The target was a PepSY domain-containing protein from Enterococcus.

Target sequence: MKRILIGLALLIIFGHTTVGHTASFMNSKKISISVEEAVSIFQTEYPNTDITSLELDRSFGKYYYEIEGVDDSIEYKLTIDAKNKKVKNKEQELLDVEDQGSEQKKIDFSTIISTKQASKIAINHIGKGKTTDWKLDKNLSTTYWEVTVKKIGKTSKVSIDAISGKVLAVEEDD

Starting minibinder sequence: GYAAIIRGYILQAQAINAAEVQKMFPLFVKERKRLRKAGVSKKRQKRILRRLEKRYEARALAKQAPVADEMEAVMRRHAQ

Folding the sequences together gives this model.
């Protein structure tokens, strides 16, 4: 009885949010692959997994998607060149006992705002700057975008509720 | 009516959860930054943060519990 009511309350909270667009926004000539396409590549490689994080970041002048997903016992990581779709790396690792319950970390890509929307929110919050990196993750039962905004002499990371667009935190790196 | 009463409890629980997330999320991000700057391995960071996260989620659920208990009691009376 208690488990049913607590579960219902949590489901109602997440189930009443506005459906967002799952769309990629290409910020540079170096990003040709959408978030949706990168997710599809991961799901083709690992069809019976739940995606728990997605990162679009830059390494040595090139952009890569890094996607993590899990099944009951294994965590998979796939690195995808964001321009040409080539898989650059595959990793897998047994899940620790503390990583059990990955259902709470599953990202529902049908409910989230786009990288373009997240970038706009981050820049508006920080002021003038350039978005360079994006991470989609789930913590505290909240799916969020972490957007890196660079200004001269300063880097900020803005955590944005991926469903509502509300700014949750700002972190400054020196 | 009954439906409006139940909706009221649901909205109250949602507001409590939203308030707790607003308080906890900056603290979670700050701790993650601290562990990263301290050079803690990524595996150990994940373990420590998972425990912290579970503690915060339990706290939020505990704050919702009186509302959930009251809603359950109303539902039981209505089902008689």
């Amino acid at each position: 009885m208690k488990r049913i009511l607590i579960g219902l309350a949590l489901l109602i909270i997440f189930g009443h949010t506005t459906v967002g667009h799952t769309a990629s926004f290409m910020n540079s000539k170096k990003i040709s692959i959408s978030v949706e396409e990168a997710v599809s590549i991961f799901q083709t490689e690992y069809p019976n997994t739940d995606i728990t994080s997605l990162e679009l970041d830059r390494s040595f002048g090139k952009y890569y998607y890094e996607i993590e997903g899990v099944d009951d016992s294994i965590e998979y990581k796939l690195t995808i060149d964001a321009k040409n779709k080539k898989v650059k790396n595959k990793e897998q690792e047994l899940l620790d006992v503390e990583d059990q319950g990955s259902e709470q970390k599953k990202i529902d890509f049908s409910t989230i705002i786009s990288t373009k929307q997240a970038s706009k929110i981050a820049i508006n919050h920080i002021g003038k700057g350039k978005t360079t990196d994006w991470k989609l993750d789930k913590n505290l039962s909240t799916t969020y975008w972490e957007v890196t905004v660079k200004k001269i002499g300063k880097t900020s990371k803005v955590s944005i509720d991926a469903i509502s667009g509300k700014v949750l935190a700002v972190e400054e790196d020196d | 009516g009954y439906a409006a009463i139940i909706r009221g409890y649901i909205l109250q629980a949602q507001a409590i959860n939203a308030a707790e997330v607003q308080k906890m999320f900056p603290l979670f991000v700050k701790e993650r930054k601290r562990l990263r700057k301290a050079g803690v391995s990524k595996k150990r960071q994940k373990r420590i943060l998972r425990r912290l996260e579970k503690r915060y989620e339990a706290r939020a659920l505990a704050k919702q519990a009186p509302v959930a208990d009251e809603m359950e009691a109303v539902m039981r009376r209505h089902a008689q």

All structures and effects on binding described here are a model's predictions, plausible but not measured.

The first variant, Phe28→Tyr, came out behind the starting design in the prediction. In the binder's first helix, Phe28 had rested against target Asn139 and Leu140, whereas tyrosine only grazed target Asn139 and Tyr144. Binder residues 17, 21 and 24 picked up contacts with Leu140, but Phe25 lost its own, and Glu53 lost a hydrogen bond to that residue's backbone. The added hydroxyl may have shifted how the helix sat against this leucine.

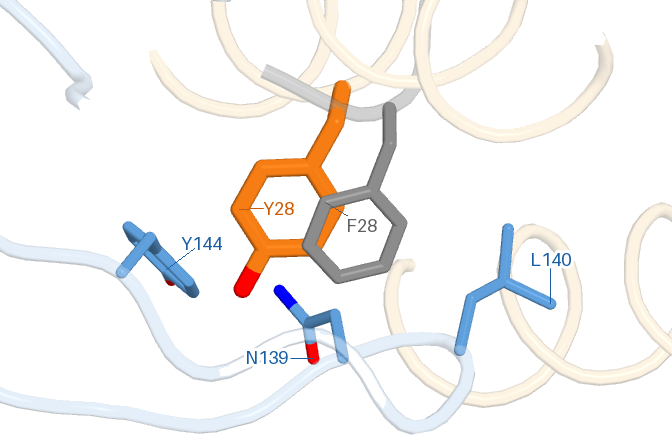
Phe28→Tyr beside target Asn139, Leu140 and Tyr144, with the old side chain in gray, the new one in orange and target residues in blue. Throughout, dashed lines are the polar contacts of just the one model drawn; the description keeps to bonds found in a majority of the models.

Phe25→Asn was strongly disfavored by the calculation. Phe25, also in the first helix, had lain against target Leu140, Tyr144, Ser159 and Leu168, and with asparagine the binder could not be placed reliably. A small polar amide was probably a poor substitute for an aromatic ring on this largely hydrophobic patch.

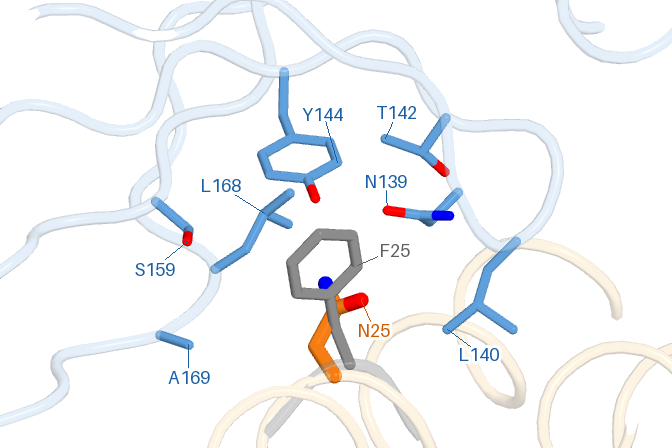
Phe25→Asn laid onto the earlier pose, near target Leu140, Tyr144, Ser159 and Leu168.

Asn17→Phe + Phe28→Tyr + Arg32→Lys + Glu72→Gln gave a large predicted loss. Phe17 reached target Leu140 and Ser141, and Tyr28 hydrogen-bonded to target Asn139. However, where Arg32 had formed salt bridges to both Glu146 and Glu171 of the target, lysine kept only the one to Glu146, perhaps because it lacks arginine's broad guanidinium group. Gln72 gave up the contact with target Met1, and binder Tyr56 left Leu140. Phe28→Tyr had been unfavorable alone, but the share of each mutation here was unknown.

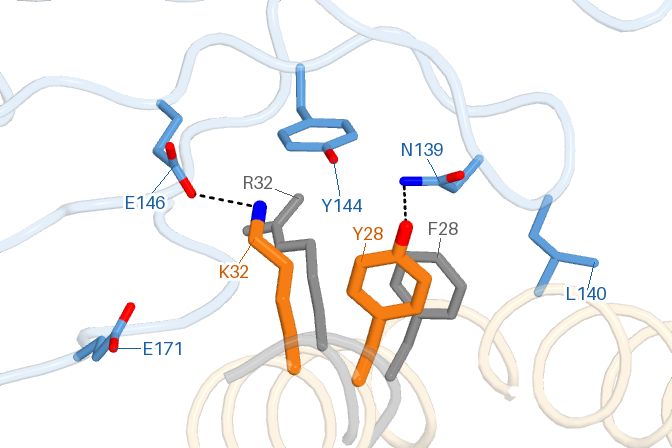
Arg32→Lys and Phe28→Tyr with target Asn139, Leu140, Tyr144, Glu146 and Glu171.

Pro26→Leu + Lys46→Asp + Arg50→Lys + Glu72→Asp fell far behind in the prediction and yielded no dependable binding mode. Pro26 had only brushed target Leu168 and Ala169, while in the second helix Lys46 and Arg50 had paired with target Glu75 and Asp99, respectively. Reversing the charge at position 46, opposite acidic residues, was a plausible cause, although it was not tested alone.

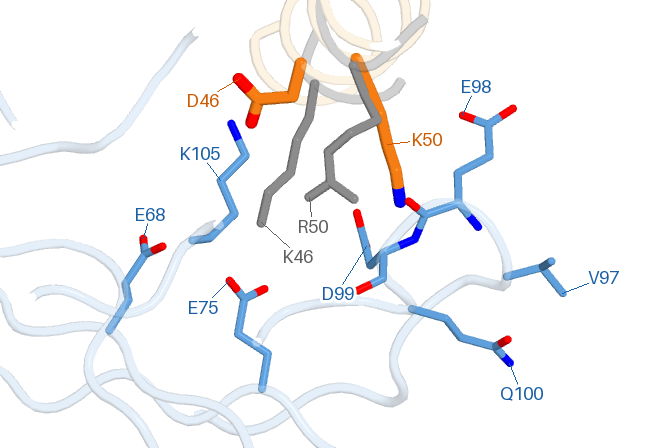
Arg50→Lys and Lys46→Asp laid onto the earlier pose, near target Glu75, Glu98, Asp99 and Lys105.

For Phe28→Leu, the predicted effect was strongly negative. Like tyrosine in the first variant, leucine made only glancing contact with target Asn139 and Tyr144. Binder Val21 and Met24 gained contact with target Leu140, while Phe25 lost both Leu140 and Ser159. Hydrophobicity alone was evidently insufficient, and the flat phenyl ring may have helped to seat the neighboring Phe25.

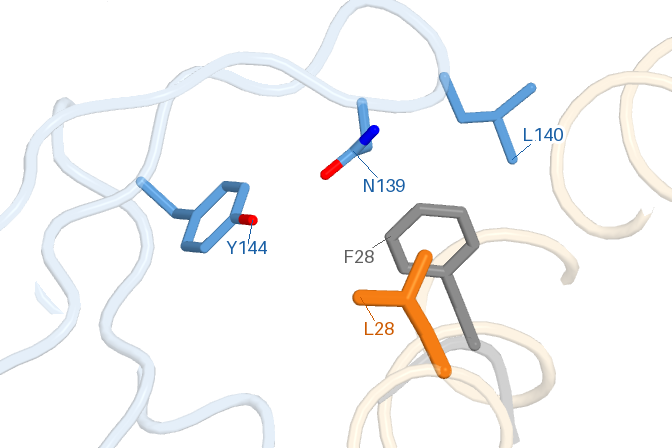
Phe28→Leu with target Asn139, Leu140 and Tyr144.

Glu72→Phe left the prediction essentially unchanged. Late in the second helix, glutamate had touched target Met1, and phenylalanine lay against target Ile6 instead. This contact near the target's N-terminus appeared to matter little, and the mutation was not kept.

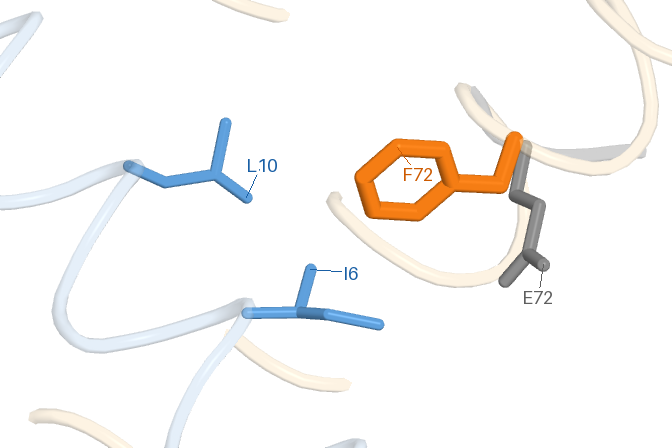
Glu72→Phe near target Ile6 and Leu10, with the old binder laid onto the new pose.

The calculation heavily disfavored Phe28→Leu + Lys46→Phe + Glu53→Arg + Glu57→Ile, for which the binder's position was uncertain. In the second helix, Glu53 had formed a salt bridge with target Lys105 and a hydrogen bond to the Leu140 backbone, and Glu57 had hydrogen-bonded to target Ser141. Arginine would bring a like charge toward Lys105, and the nonpolar side chains at 46 and 57 could not reproduce the old polar contacts. Still, Phe28→Leu alone had already caused a large predicted loss.

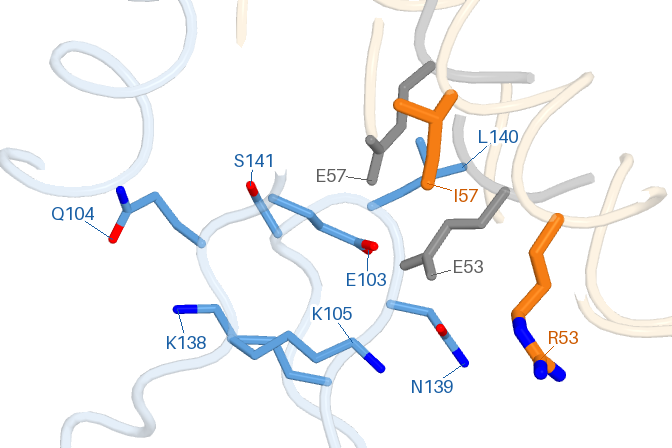
Glu53→Arg and Glu57→Ile near target Lys105, Asn139, Leu140 and Ser141.

A large predicted loss also followed Phe25→Gln + Glu53→Val + Tyr56→Arg + Glu57→Asn, again without a trustworthy placement. All four original residues had contacted target Leu140. The variant removed two aromatic rings from around that leucine, along with the partner of target Lys105. The polar replacement of Phe25 recalled the asparagine variant, but its contribution could not be separated from the rest.

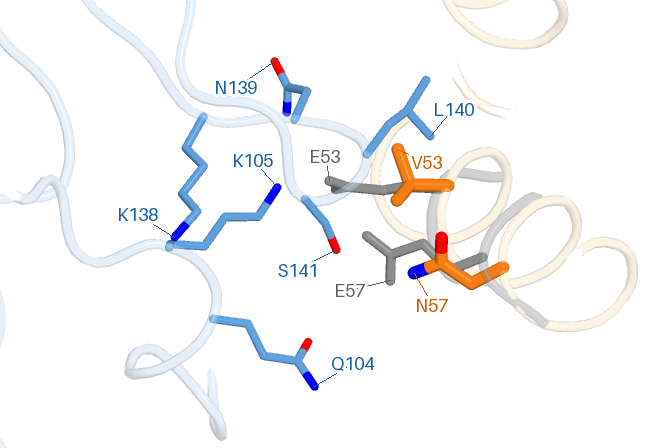
Glu53→Val and Glu57→Asn laid onto the earlier pose, near target Lys105, Leu140 and Ser141.

Asn17→His was favored by the calculation and became the best design so far. Asn17, in the first helix, had made no consistent contact, whereas the larger histidine ring reached target Leu11. Salt bridges also appeared between binder Lys46 and target Asp99, and between binder Asp69 and target Arg3. The predicted gain may therefore have reflected a broader adjustment of the binder as well as the local contact.

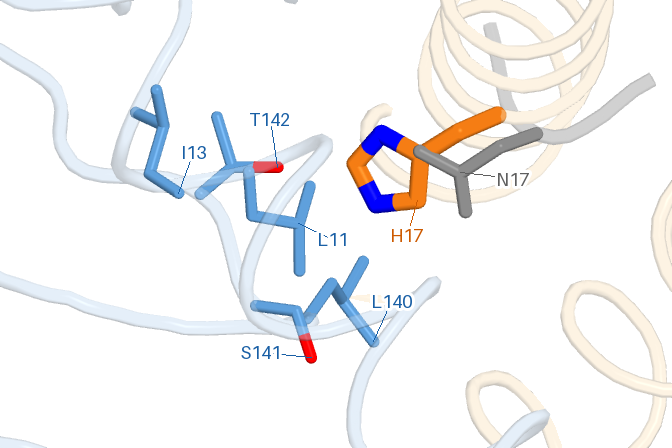
Asn17→His with target Leu11, Ile13, Leu140, Ser141 and Thr142.

Gln12→Arg, made on the His17 design, was neutral in the prediction and was not retained. Neither side chain at this first-helix position engaged the target consistently. Binder Ile10 lost contact with target Leu10, and the Lys46 salt bridge to target Asp99 disappeared, suggesting that neither was essential.

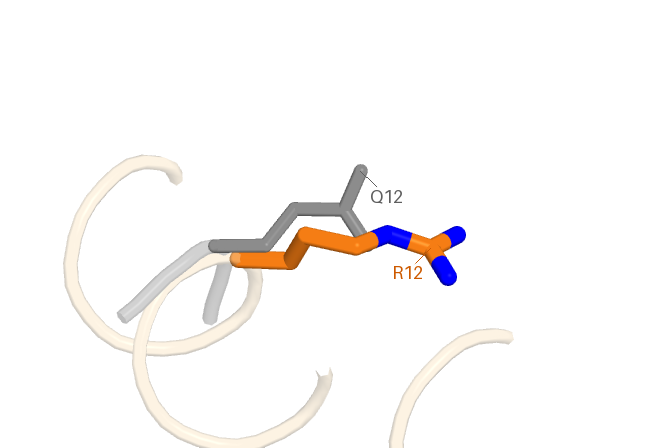
Gln12→Arg, with no target residue close enough to be drawn.

Gln22→Leu + Met24→Tyr + Leu27→Ala + Val40→Ala came out ahead in the prediction, and all four mutations joined His17 in the best design so far. Leu22 traded glutamine's hydrogen bond to the backbone of target Val167 for contact with target Lys166. Met24 had scarcely reached target Leu140, whereas Tyr24 lay against both Leu140 and Asn139 and hydrogen-bonded to the latter. Position 27 in the first helix and position 40 in the loop had no lasting target contact before or after.

The surrounding contacts rearranged too. Binder His17 hydrogen-bonded to the Leu140 backbone, Val21 met Leu140, and Phe25 shifted from target Leu140 and Ser159 toward Thr142, while Phe28 left Asn139. Tyrosine's ring and hydroxyl seemed well suited to adjoining nonpolar and polar residues, but no variant isolated its effect.

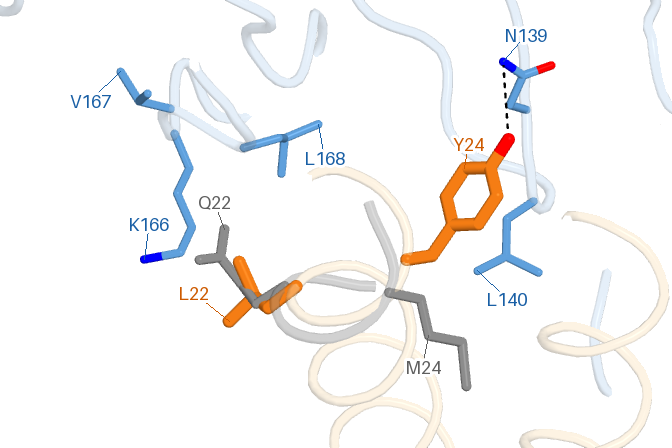
Gln22→Leu and Met24→Tyr with target Asn139, Leu140, Lys166, Val167 and Leu168.

Glu53→Asp produced a predicted loss relative to that design. The shorter acid preserved the salt bridge to target Lys105, the contacts with Asn139 and Leu140, and the hydrogen bond to the Leu140 backbone. Binder Val21 moved from target Leu140 to Leu168. The contacts offered no clear explanation, although holding the same partners with a shorter side chain might have pulled the binder out of position.

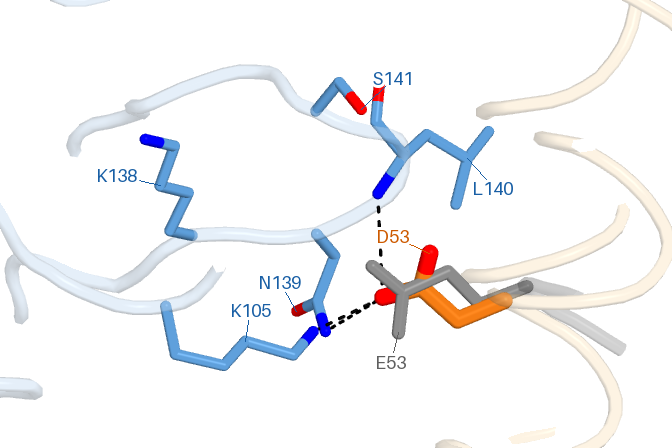
Glu53→Asp with target Lys105, Lys138, Asn139, Leu140 and Ser141.

With Phe25→Leu + Lys46→Leu + Tyr56→Lys + Glu57→Pro, the predicted effect was sharply negative, and the model found no reliable arrangement of the complex. Phe25 had been nestled among target Asn139, Thr142, Tyr144 and Leu168, Lys46 had paired with target Asp99, and Tyr56 had covered target Leu140. Losing these interactions could have contributed, as could placing a proline within the second helix.

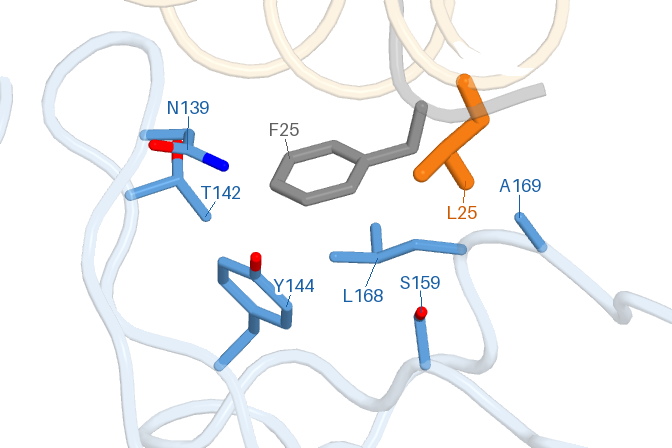
Phe25→Leu laid onto the earlier pose, near target Asn139, Thr142, Tyr144 and Leu168.

Glu57→Ala brought neither a predicted gain nor a loss, and was not carried forward. In the best design so far, Glu57 only skimmed target Leu140, and alanine did the same. The glutamate side chain thus seemed dispensable in this background.

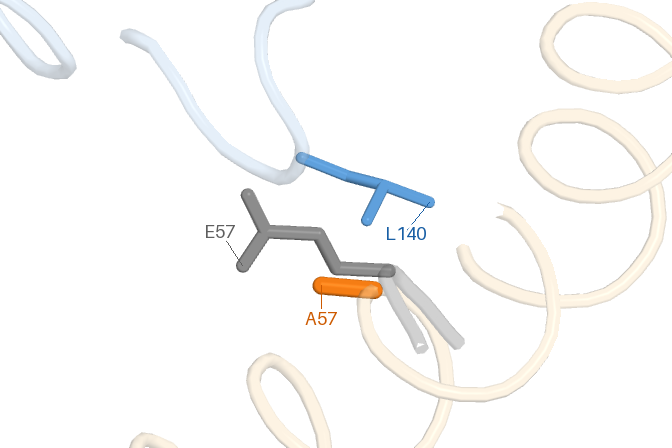
Glu57→Ala beside target Leu140.

Ala65→Val came out about level in the prediction and was not adopted. Neither residue at this second-helix position held a contact with the target, and a new one between binder Gln14 and target Ile13 brought no evident benefit.

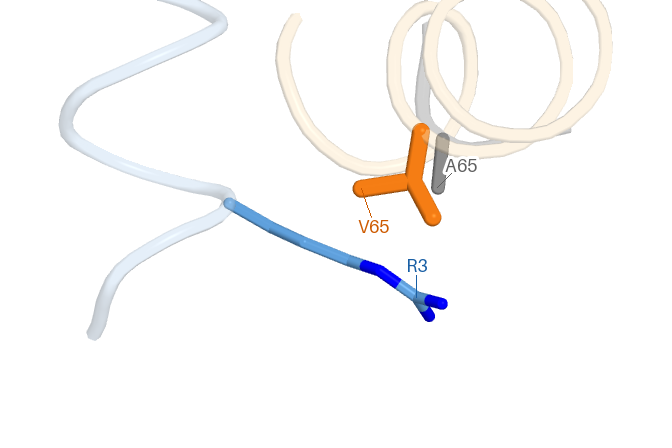
Ala65→Val near target Arg3.

The best design overall carried Asn17→His + Gln22→Leu + Met24→Tyr + Leu27→Ala + Val40→Ala. It came out far ahead of the starting design in the prediction, with a confidently modelled interface.

Final sequence: GYAAIIRGYILQAQAIHAAEVLKYFPAFVKERKRLRKAGASKKRQKRILRRLEKRYEARALAKQAPVADEMEAVMRRHAQ

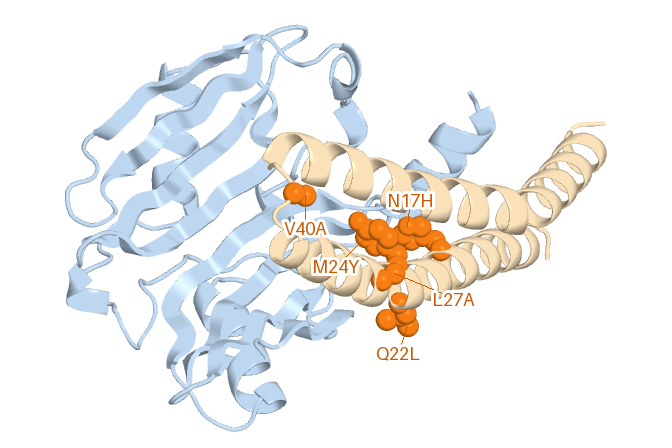
The final complex, with the target in pale blue, the binder in pale orange and side chains that differ from the start as orange spheres.

Taken together, the predictions favored a binder that surrounded the target's Asn139–Leu140 segment and covered the adjacent surface at Thr142, Tyr144 and Leu168. Phenylalanine was preferred at binder positions 25 and 28, though the latter was tested only before Tyr24 was introduced. Histidine was favored at 17, and Leu22 and Tyr24 were favored as part of a group, with Val21 and Tyr56 completing the cover of Leu140. At 53, opposite target Lys105, glutamate was preferred to aspartate. Basic binder residues complemented the acidic surroundings, although none was tested alone: Arg32 faced target Glu146 and Glu171, Lys33 and Lys37 faced Asp174, and Lys46 and Arg50 faced the Glu98–Asp99 patch.

The calculation argued against a small polar residue at 25, tyrosine or leucine at 28, and a shorter acid at 53. Charge reversals at 46 or 53 and proline at 57 were also suspect, but occurred only in combinations. Single mutations at 12, 65 and 72, and alanine at 57, made little predicted difference.